Design review of an antibody Fv against a Mesorhizobium DUF982 protein

The target was a DUF982 domain-containing protein from Mesorhizobium.

Target sequence: MNDKMFPRPIRLKFAPERERVVRSAWEGLECLGDWPAGQGRQYRAALRSCRDALDGWTPAEKAMRAMIDAAREARILQ

Starting Fv, with heavy chain (HC) and light chain (LC) each numbered sequentially: VH: QVQLVQSGAEVKKPGSSVKVSCKASGYTFRRLEISWVRQAPGQGLEYLGYILIVVGDTNYNEKFKGRVTITADKSTSTAYMELSSLRSEDTAVYYCARSHYGSEESVGFAVWGQGTMVTVSS VL: DVVMTQSPLSLPVTLGQPASISCRSSQSLPQSLDGSRLNWFQQRPGQSPRRLIYKVSNRSSGVPDRFSGSGSGTDFTLKISRVEAEDVGVYYCMQIDHDPATFGQGTKLEIK

Predicted starting complex, target first:
């Protein structure tokens, strides 16, 4: 399995006591599997972008940016 | 080395349901995306949908939405496709295929199951 | 849904002659890195589909070099430079760029 590393890690705070560092498209998909309720348009875009990055279709940077947008939408970025 | 092995042929009555299995071997199952495709006798290939196993996310061809359900059991490395309210036009061979993830050749259905004939007759 | 239209639907060919199959999509298949996610499959009678070409022009492992794919946007082509008896079967194009994935109707290749 060829994971696709992000250019830099993303820090997510799912709860006051639970933080995750996401370093790759695969780790992104794993986090999206436990995503907060109210999954919107940016959640769906991140899911597709991580899937496409693992397939070699798009650059990992695009998946990283999509994950950032989804995290912002869910208010868990940083 | 990588295989998708499907369950055997089925004969069903109209109005019933069928559930076809697809067992994956030679893979880390949770890393897979499994798609389902059917082919009526003498006809072309028709896409049903997929499951992205790590997330459990499914996407169905809208033609079959409401009648098709795709699931996976990680403990047995097996994906399932269930089609309900069967009609005679659902008579077809049903295939599973690995659709994404993996090697440079992983894009676009490189590995297929052997197919499962489902016959719907009264 | 993106409709994939193949032509011809029936293709009788003399052994040793070239064959060409067209596939047209109802929407442009976008490119970002390696081309569109447009595949070609061969299906021999009684068998599962076999992938010949992925991402427009890449031959799958074990596929003879007499098979080639080309195209972009909405127009794609599969070519067989010299048809052999083993090439008899039905050929399908498939797009995966838009959900849901869709196939062309198939082109039945037969030897005259």
């Amino acid at each position: 399995m060829n994971d696709k590393m992000f250019p830099r890690p993303i820090r997510l705070k799912f709860a006051p006591e639970r933080e995750r560092v996401v370093r790759s498209a695969w780790e992104g998909l794993e986090c999206l599997g436990d995503w907060p309720a109210g999954q919107g348009r940016q959640y769906r875009a991140a899911l597709r972008s991580c899937r496409d990055a693992l397939d070699g279709w798009t650059p990992a940077e695009k998946a990283m940016r999509a994950m950032i947008d989804a995290a912002r939408e869910a208010r868990i970025l940083q | 080395q990588v295989q998708l092995v499907q369950s055997g042929a089925e004969v069903k009555k109209p109005g019933s349901s069928v559930k076809v299995s697809c067992k994956a071997s030679g893979y880390t199952f949770r890393r897979l995306e499994i798609s389902w495709v059917r082919q009526a006798p003498g006809q072309g290939l028709e896409y049903l949908g997929y499951i992205l196993i790590v997330v459990g996310d499914t996407n169905y061809n809208e033609k079959f939405k409401g009648r098709v359900t795709i699931t996976a059991d990680k403990s047995t490395s097996t994906a399932y496709m269930e089609l309900s309210s069967l009609r005679s036009e659902d008579t077809a061979v049903y295939y599973c295929a690995r659709s994404h993830y993996g090697s440079e050749e992983s894009v676009g259905f490189a590995v297929w199951g052997q197919g499962t004939m489902v016959t719907v007759s009264s | 849904d993106v409709v994939m239209t193949q032509s011809p639907l029936s293709l009788p060919v003399t052994l040793g002659q070239p064959a060409s199959i067209s596939c047209r999509s109802s929407q442009s298949l976008p490119q970002s890195l390696d081309g569109s996610r447009l595949n070609w499959f061969q299906q021999r009678p009684g068998q599962s589909p076999r992938r010949l070409i992925y991402k427009v022009s890449n031959r799958s492992s074990g596929v003879p070099d007499r098979f080639s794919g080309s195209g972009s946007g909405t127009d794609f082509t599969l070519k067989i430079s010299r048809v052999e008896a083993e090439d008899v079967g039905v050929y399908y194009c498939m797009q995966i760029d838009h959900d849901p994935a869709t196939f062309g109707q198939g082109t039945k290749l037969e030897i005259k």

All structures and changes in binding described here were computed, not measured.

1. HC L52I, compared with the starting design, produced much tighter predicted binding. In CDR-H2, the leucine had grazed target L29, L47 and R51, while the isoleucine brushed only L47. Elsewhere, LC D99 gained a salt bridge with target R51 and LC D97 a backbone hydrogen bond to target R48, as HC Y50 and V107 lost packing. The β-branched side chain may have helped by letting the surrounding interface settle differently. This design became the running best.

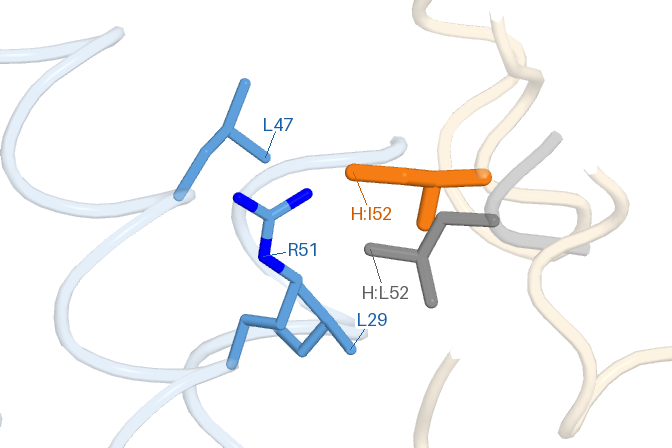
HC L52I, with the old side chain in gray, the new one in orange, and target L29, L47 and R51 in blue. Here and below, any dashes link polar atoms that lie close in one sampled model; the description keeps to bonds found in a majority of the models.

2. Carrying LC R37V and LC D99E, the binder was predicted to attach about as firmly as the running best. The valine in CDR-L1 still lay against target W57 but gave up the arginine's salt bridges with target D52 and D55. The glutamate in CDR-L3 kept the bridge to target R51 and lost the one to R48. HC H100 and LC I96 gained packing on target W57 as LC S32 lost it, which perhaps offset the missing charge pairs. Neither edit was kept.

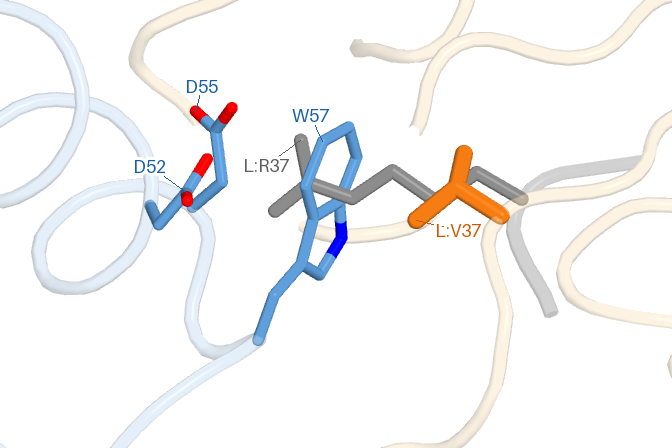
LC R37V beside target D52, D55 and W57.

3. The variant with LC G35D and LC R37N was expected to bind less avidly than the running best. The asparagine retained contact with target W57 without the salt bridges to D52 and D55. The aspartate, replacing a CDR-L1 glycine that had skimmed target W57, found no stable partner. Removing a positive charge and adding a negative one near an acidic patch was plausibly unfavorable, though the effects were not separated. Both edits were dropped.

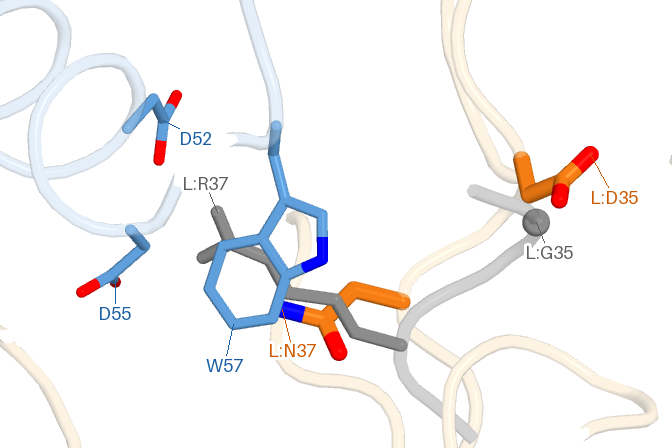
LC R37N and LC G35D with target D52, D55 and W57.

4. With HC V55T and HC D57Q, modelled recognition of the target was poorer than in the running best. In CDR-H2, the threonine kept the valine's contacts with target L29, G33 and L47 and added L32. The glutamine stayed against target L47 but lost the salt bridge with R44, and HC H100 came away from target R51 and D55. A hydroxyl among leucines or the lost charge pair could have been responsible. The running best stood.

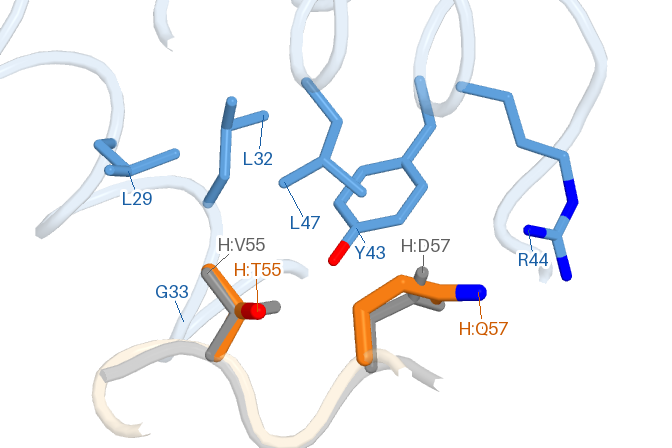
HC V55T and HC D57Q with target L29, L32, G33, Y43, R44 and L47.

5. HC D57F with LC I96F produced tighter computed binding than the running best. HC F57 traded the salt bridge with target R44 for packing against Y43, R44 and L47, a surface whose ring and aliphatic atoms suit an aromatic partner. In CDR-L3, LC F96 made no lasting contact where isoleucine had grazed target R48, and LC D99 lost its bridge to that arginine. The contacts pointed toward the HC edit, but no design isolated it. Both were carried forward.

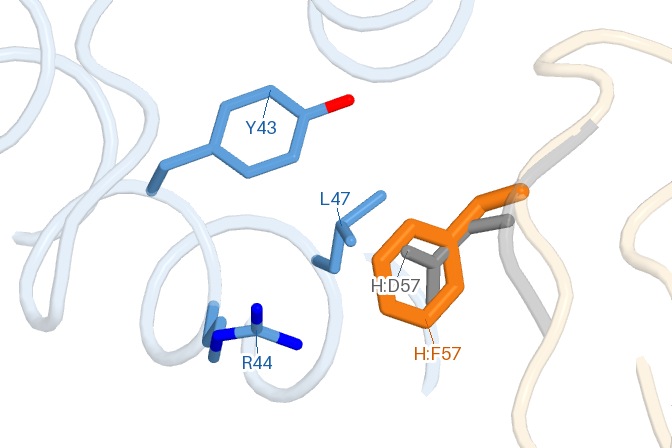
HC D57F beside target Y43, R44 and L47.

6. Carrying LC D99Y, the binder was predicted to attach far less firmly. The aspartate had paired with target R51, whereas the tyrosine held no steady contact. HC H100 also lost packing on target D55, while HC V107 gained some on W57. The missing charge probably mattered, but so might the difficulty of housing a bulky ring here. The edit was discarded.

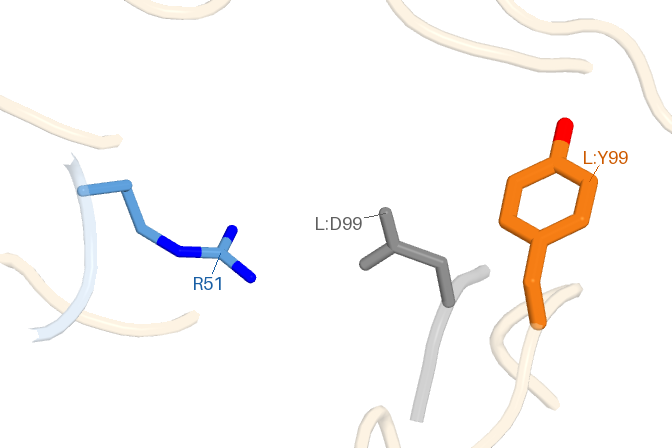
LC D99Y with target R51.

7. The variant with HC G102L and HC E104R was expected to bind much less avidly than the running best. In CDR-H3, the glycine had only skirted target L54 and D55, and the leucine now pressed against W26, R51 and L54. The arginine merely brushed target N2, where glutamate had brushed D55 and W57. Neighboring HC Y101 lost its packing on target L29, R51 and L54, suggesting that the leucine displaced it or that the loop needed glycine's flexibility. Neither edit was retained.

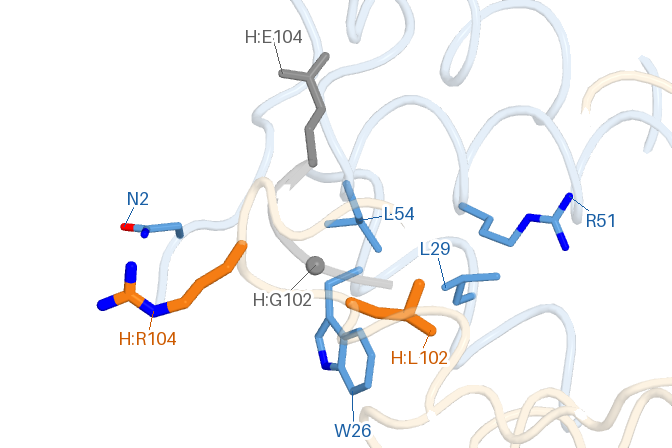
HC G102L and HC E104R, with the old binder laid onto the new pose, near target N2, W26, L29, R51 and L54.

8. With HC V55A and HC Y101I, predicted recognition improved over the running best. The alanine only lightly touched target L29 and G33, where valine had packed against these and L47. The isoleucine in CDR-H3 kept the contact with target L54 and the backbone hydrogen bond to D55, but shed the tyrosine's packing on L29 and R51. The thinner contacts did not explain the gain, though smaller side chains may have fitted with less strain. Both edits entered the running best.

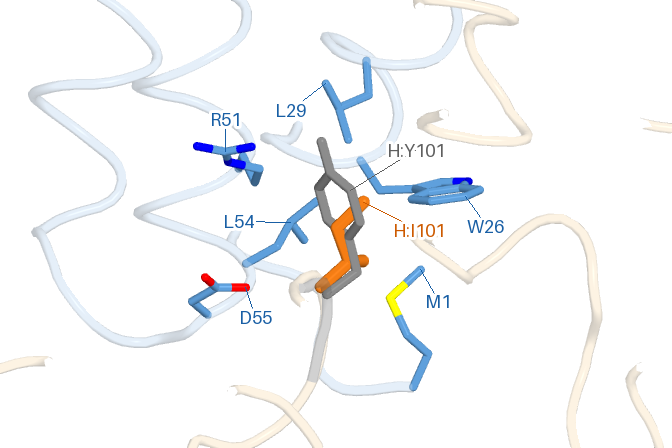
HC Y101I with target M1, W26, L29, R51, L54 and D55.

9. HC R31F with HC I101H produced looser modelled binding than the running best. The phenylalanine in CDR-H1 lay against target M1 and W26, as the arginine had. The histidine met target W26 and R51 instead of L54 and lost the backbone hydrogen bond to D55, while HC H100 let go of target R51 and D55. The rearranged CDR-H3 seemed the likelier cause, although neither edit was tested alone. Both were set aside.

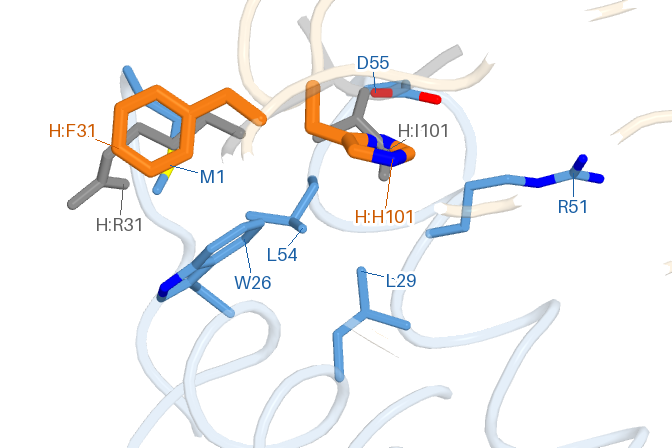
HC I101H and HC R31F with target M1, W26, L29, R51, L54 and D55.

10. Carrying LC S32W and LC D99Q, the binder was predicted to attach with roughly unchanged firmness. The tryptophan in CDR-L1 extended the serine's contact with target W57 to T58, while the glutamine lost the salt bridge with target R51. Set against design 6, this suggested either that glutamine was easier to accommodate than tyrosine or that the added packing made up for the loss. The running best did not change.

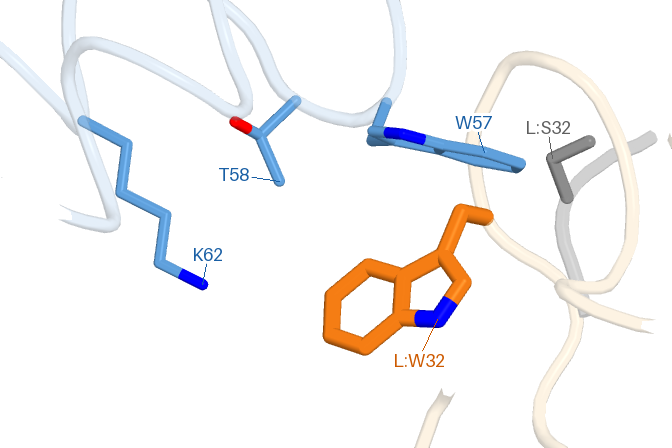
LC S32W beside target W57, T58 and K62.

11. The variant with HC Y50Q and LC R37H was expected to bind less avidly than the running best. At HC 50 in CDR-H2, old and new residues alike scarcely reached target R51. The histidine preserved packing on target W57 but not the salt bridges with D52 and D55, and HC H100 lost its hold on target R51 and D55. A mostly neutral histidine may have served the acidic patch poorly, though design 2 had absorbed the loss of the same bridges. Neither edit was kept.

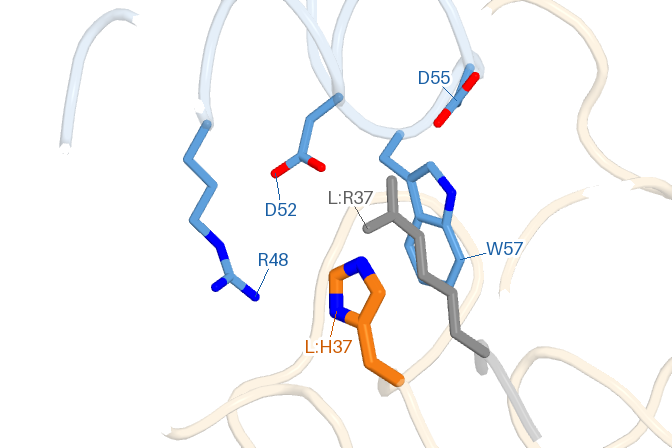
LC R37H with target R48, D52, D55 and W57.

12. With HC H100I and LC S36T, computed recognition was about equal to that of the running best. The CDR-H3 histidine had packed against target R51 and D55 and hydrogen-bonded to D55, which the isoleucine hardly touched. HC I101 also lost its backbone bond to target D55, while LC 36 in CDR-L1 stayed at the fringe of target W57. New packing by HC I52, F57 and V107 may have compensated, so the histidine's contacts appeared replaceable. The edits were not adopted.

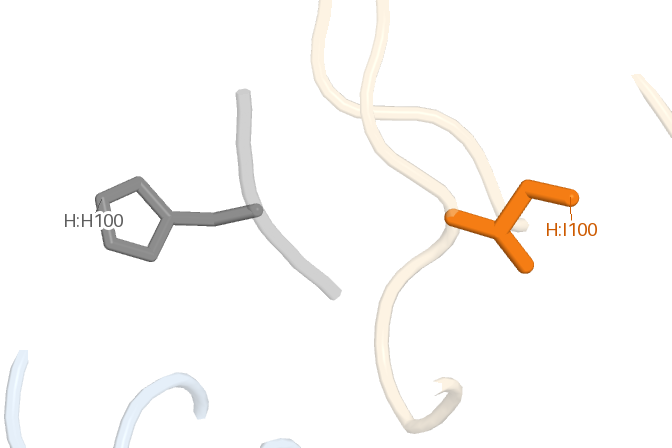
HC H100I, with the old binder laid onto the new pose and no target residue near enough to draw.

13. HC A55N produced looser predicted binding than the running best. The asparagine formed a hydrogen bond to the backbone of target L29, where alanine had sat lightly by L29 and G33. HC H100 lost its contacts with target R51 and D55, although HC F57, I101 and V107 gained packing. The new bond probably did not repay the cost of taking an amide out of water beside a largely nonpolar surface. Alanine stayed.

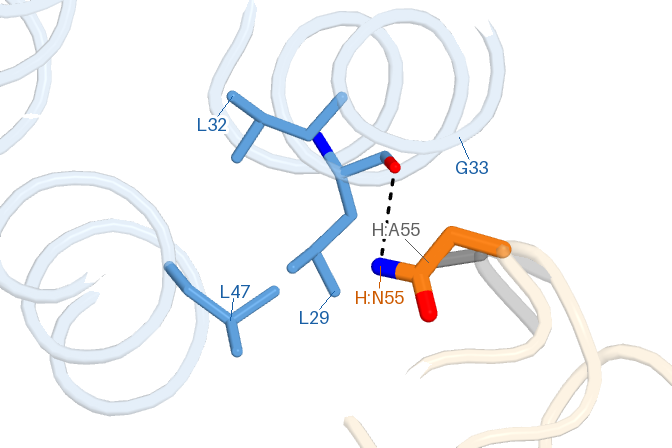
HC A55N beside target L29, L32, G33 and L47.

14. Carrying HC I101Y, the binder was predicted to attach less firmly. The restored tyrosine regained target L29 and R51 while keeping the L54 contact and the backbone bond to D55, so lost contacts could not explain the result. This reversal isolated one edit from design 8 and showed that isoleucine was favored over tyrosine, at least alongside HC A55. Isoleucine was retained.

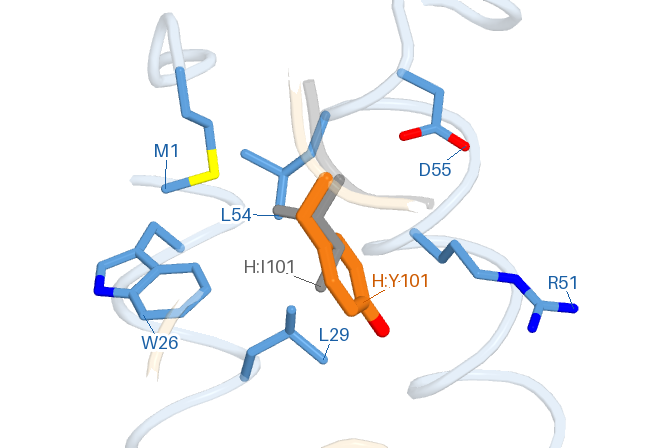
HC I101Y with target M1, W26, L29, R51, L54 and D55.

15. The variant with HC A55W and LC R37T was expected to bind far less avidly than the running best. It could not be placed reliably on the target, so its contacts were unknown. Tryptophan may have been too large for the alanine's spot by target L29 and G33, and threonine could not supply the arginine's charge toward target D52 and D55. Both edits were dropped.

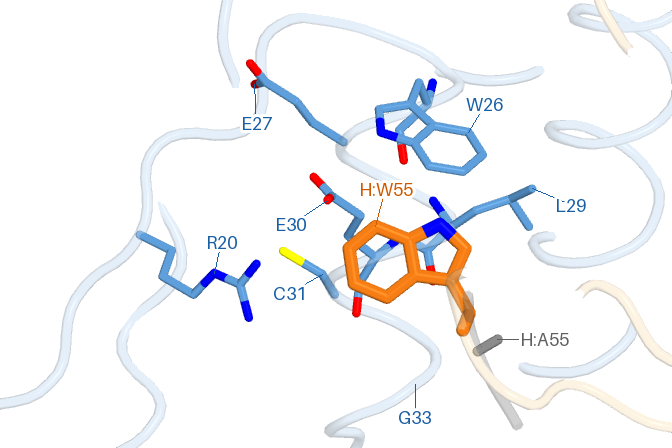
HC A55W, with the variant laid onto the earlier design's pose, near target W26, E27, L29, E30, C31 and G33.

16. With HC R31V and HC H100E, modelled recognition was much poorer than in the running best. The valine lost the arginine's packing on target M1 and W26, and the glutamate kept none of the histidine's contacts with target R51 and D55. The binder shifted, bringing HC E33 close to the like-charged target D55 and taking HC F57 off target Y43. Since isoleucine had been tolerated at HC 100, repulsion between the new glutamate and target D55 was a plausible cause, though the valine may have contributed. Neither edit was carried forward.

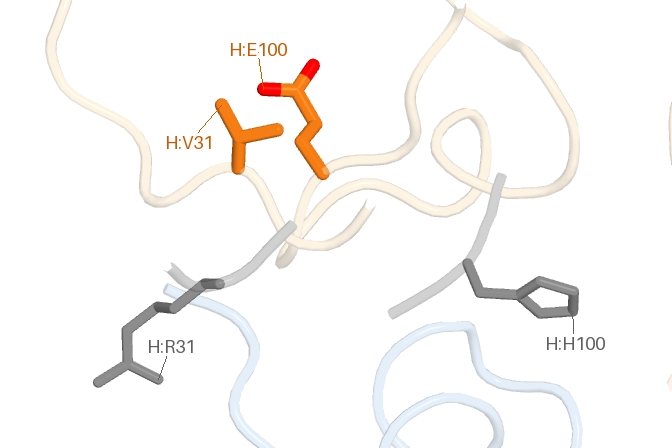
HC H100E and HC R31V, with the old binder laid onto the new pose and no target residue near enough to draw.

The best overall was design 8, which carried HC L52I, V55A, D57F and Y101I together with LC I96F. Its predicted binding was far better than that of the starting design, and its interface was modelled with confidence.

Final sequence: VH: QVQLVQSGAEVKKPGSSVKVSCKASGYTFRRLEISWVRQAPGQGLEYLGYIIIVAGFTNYNEKFKGRVTITADKSTSTAYMELSSLRSEDTAVYYCARSHIGSEESVGFAVWGQGTMVTVSS VL: DVVMTQSPLSLPVTLGQPASISCRSSQSLPQSLDGSRLNWFQQRPGQSPRRLIYKVSNRSSGVPDRFSGSGSGTDFTLKISRVEAEDVGVYYCMQFDHDPATFGQGTKLEIK

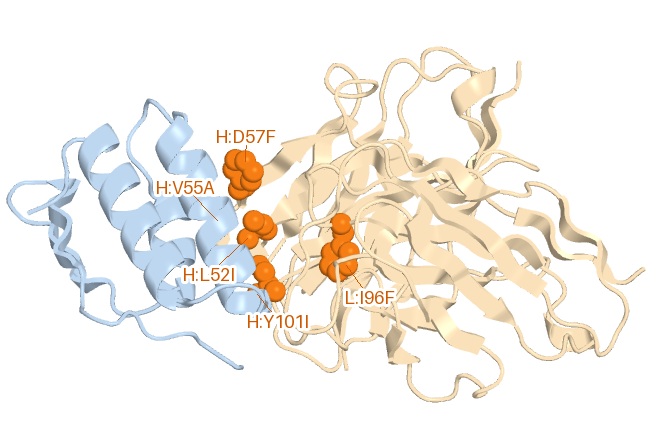
The whole final complex, with the target in pale blue, the binder in pale orange and the side chains that differ from the start as orange spheres.

The predictions favored nonpolar side chains against the target's helices: HC V54 on target W26, L29 and E30, HC F57 on target Y43 and L47, and HC I101 on target L54. Single edits supported isoleucine at HC 52 and HC 101, whereas the small HC A55, the aromatic HC F57 and LC F96 arrived only in pairs.

Around this packing, the favored design matched the target's charges. HC E33 and LC D99 paired with target R51, HC R30 with target E30, and LC R37 with target D52 and D55. LC S32, R37 and K55 lay against target W57, HC R31 covered target M1 and W26, and HC H100 hydrogen-bonded to target D55. Some polar contacts could be lost in designs that gained packing, but those designs with edits at LC 37, LC 99 or HC 100 at best broke even.

The predictions argued directly against asparagine at HC 55 and tyrosine at HC 101 or LC 99. Paired edits also cautioned, less specifically, against bulk at HC 55 or HC 102 and against new acidic residues at HC 100 or LC 35. Overall, they favored side chains of suitable size and charge over those that simply touched more of the target.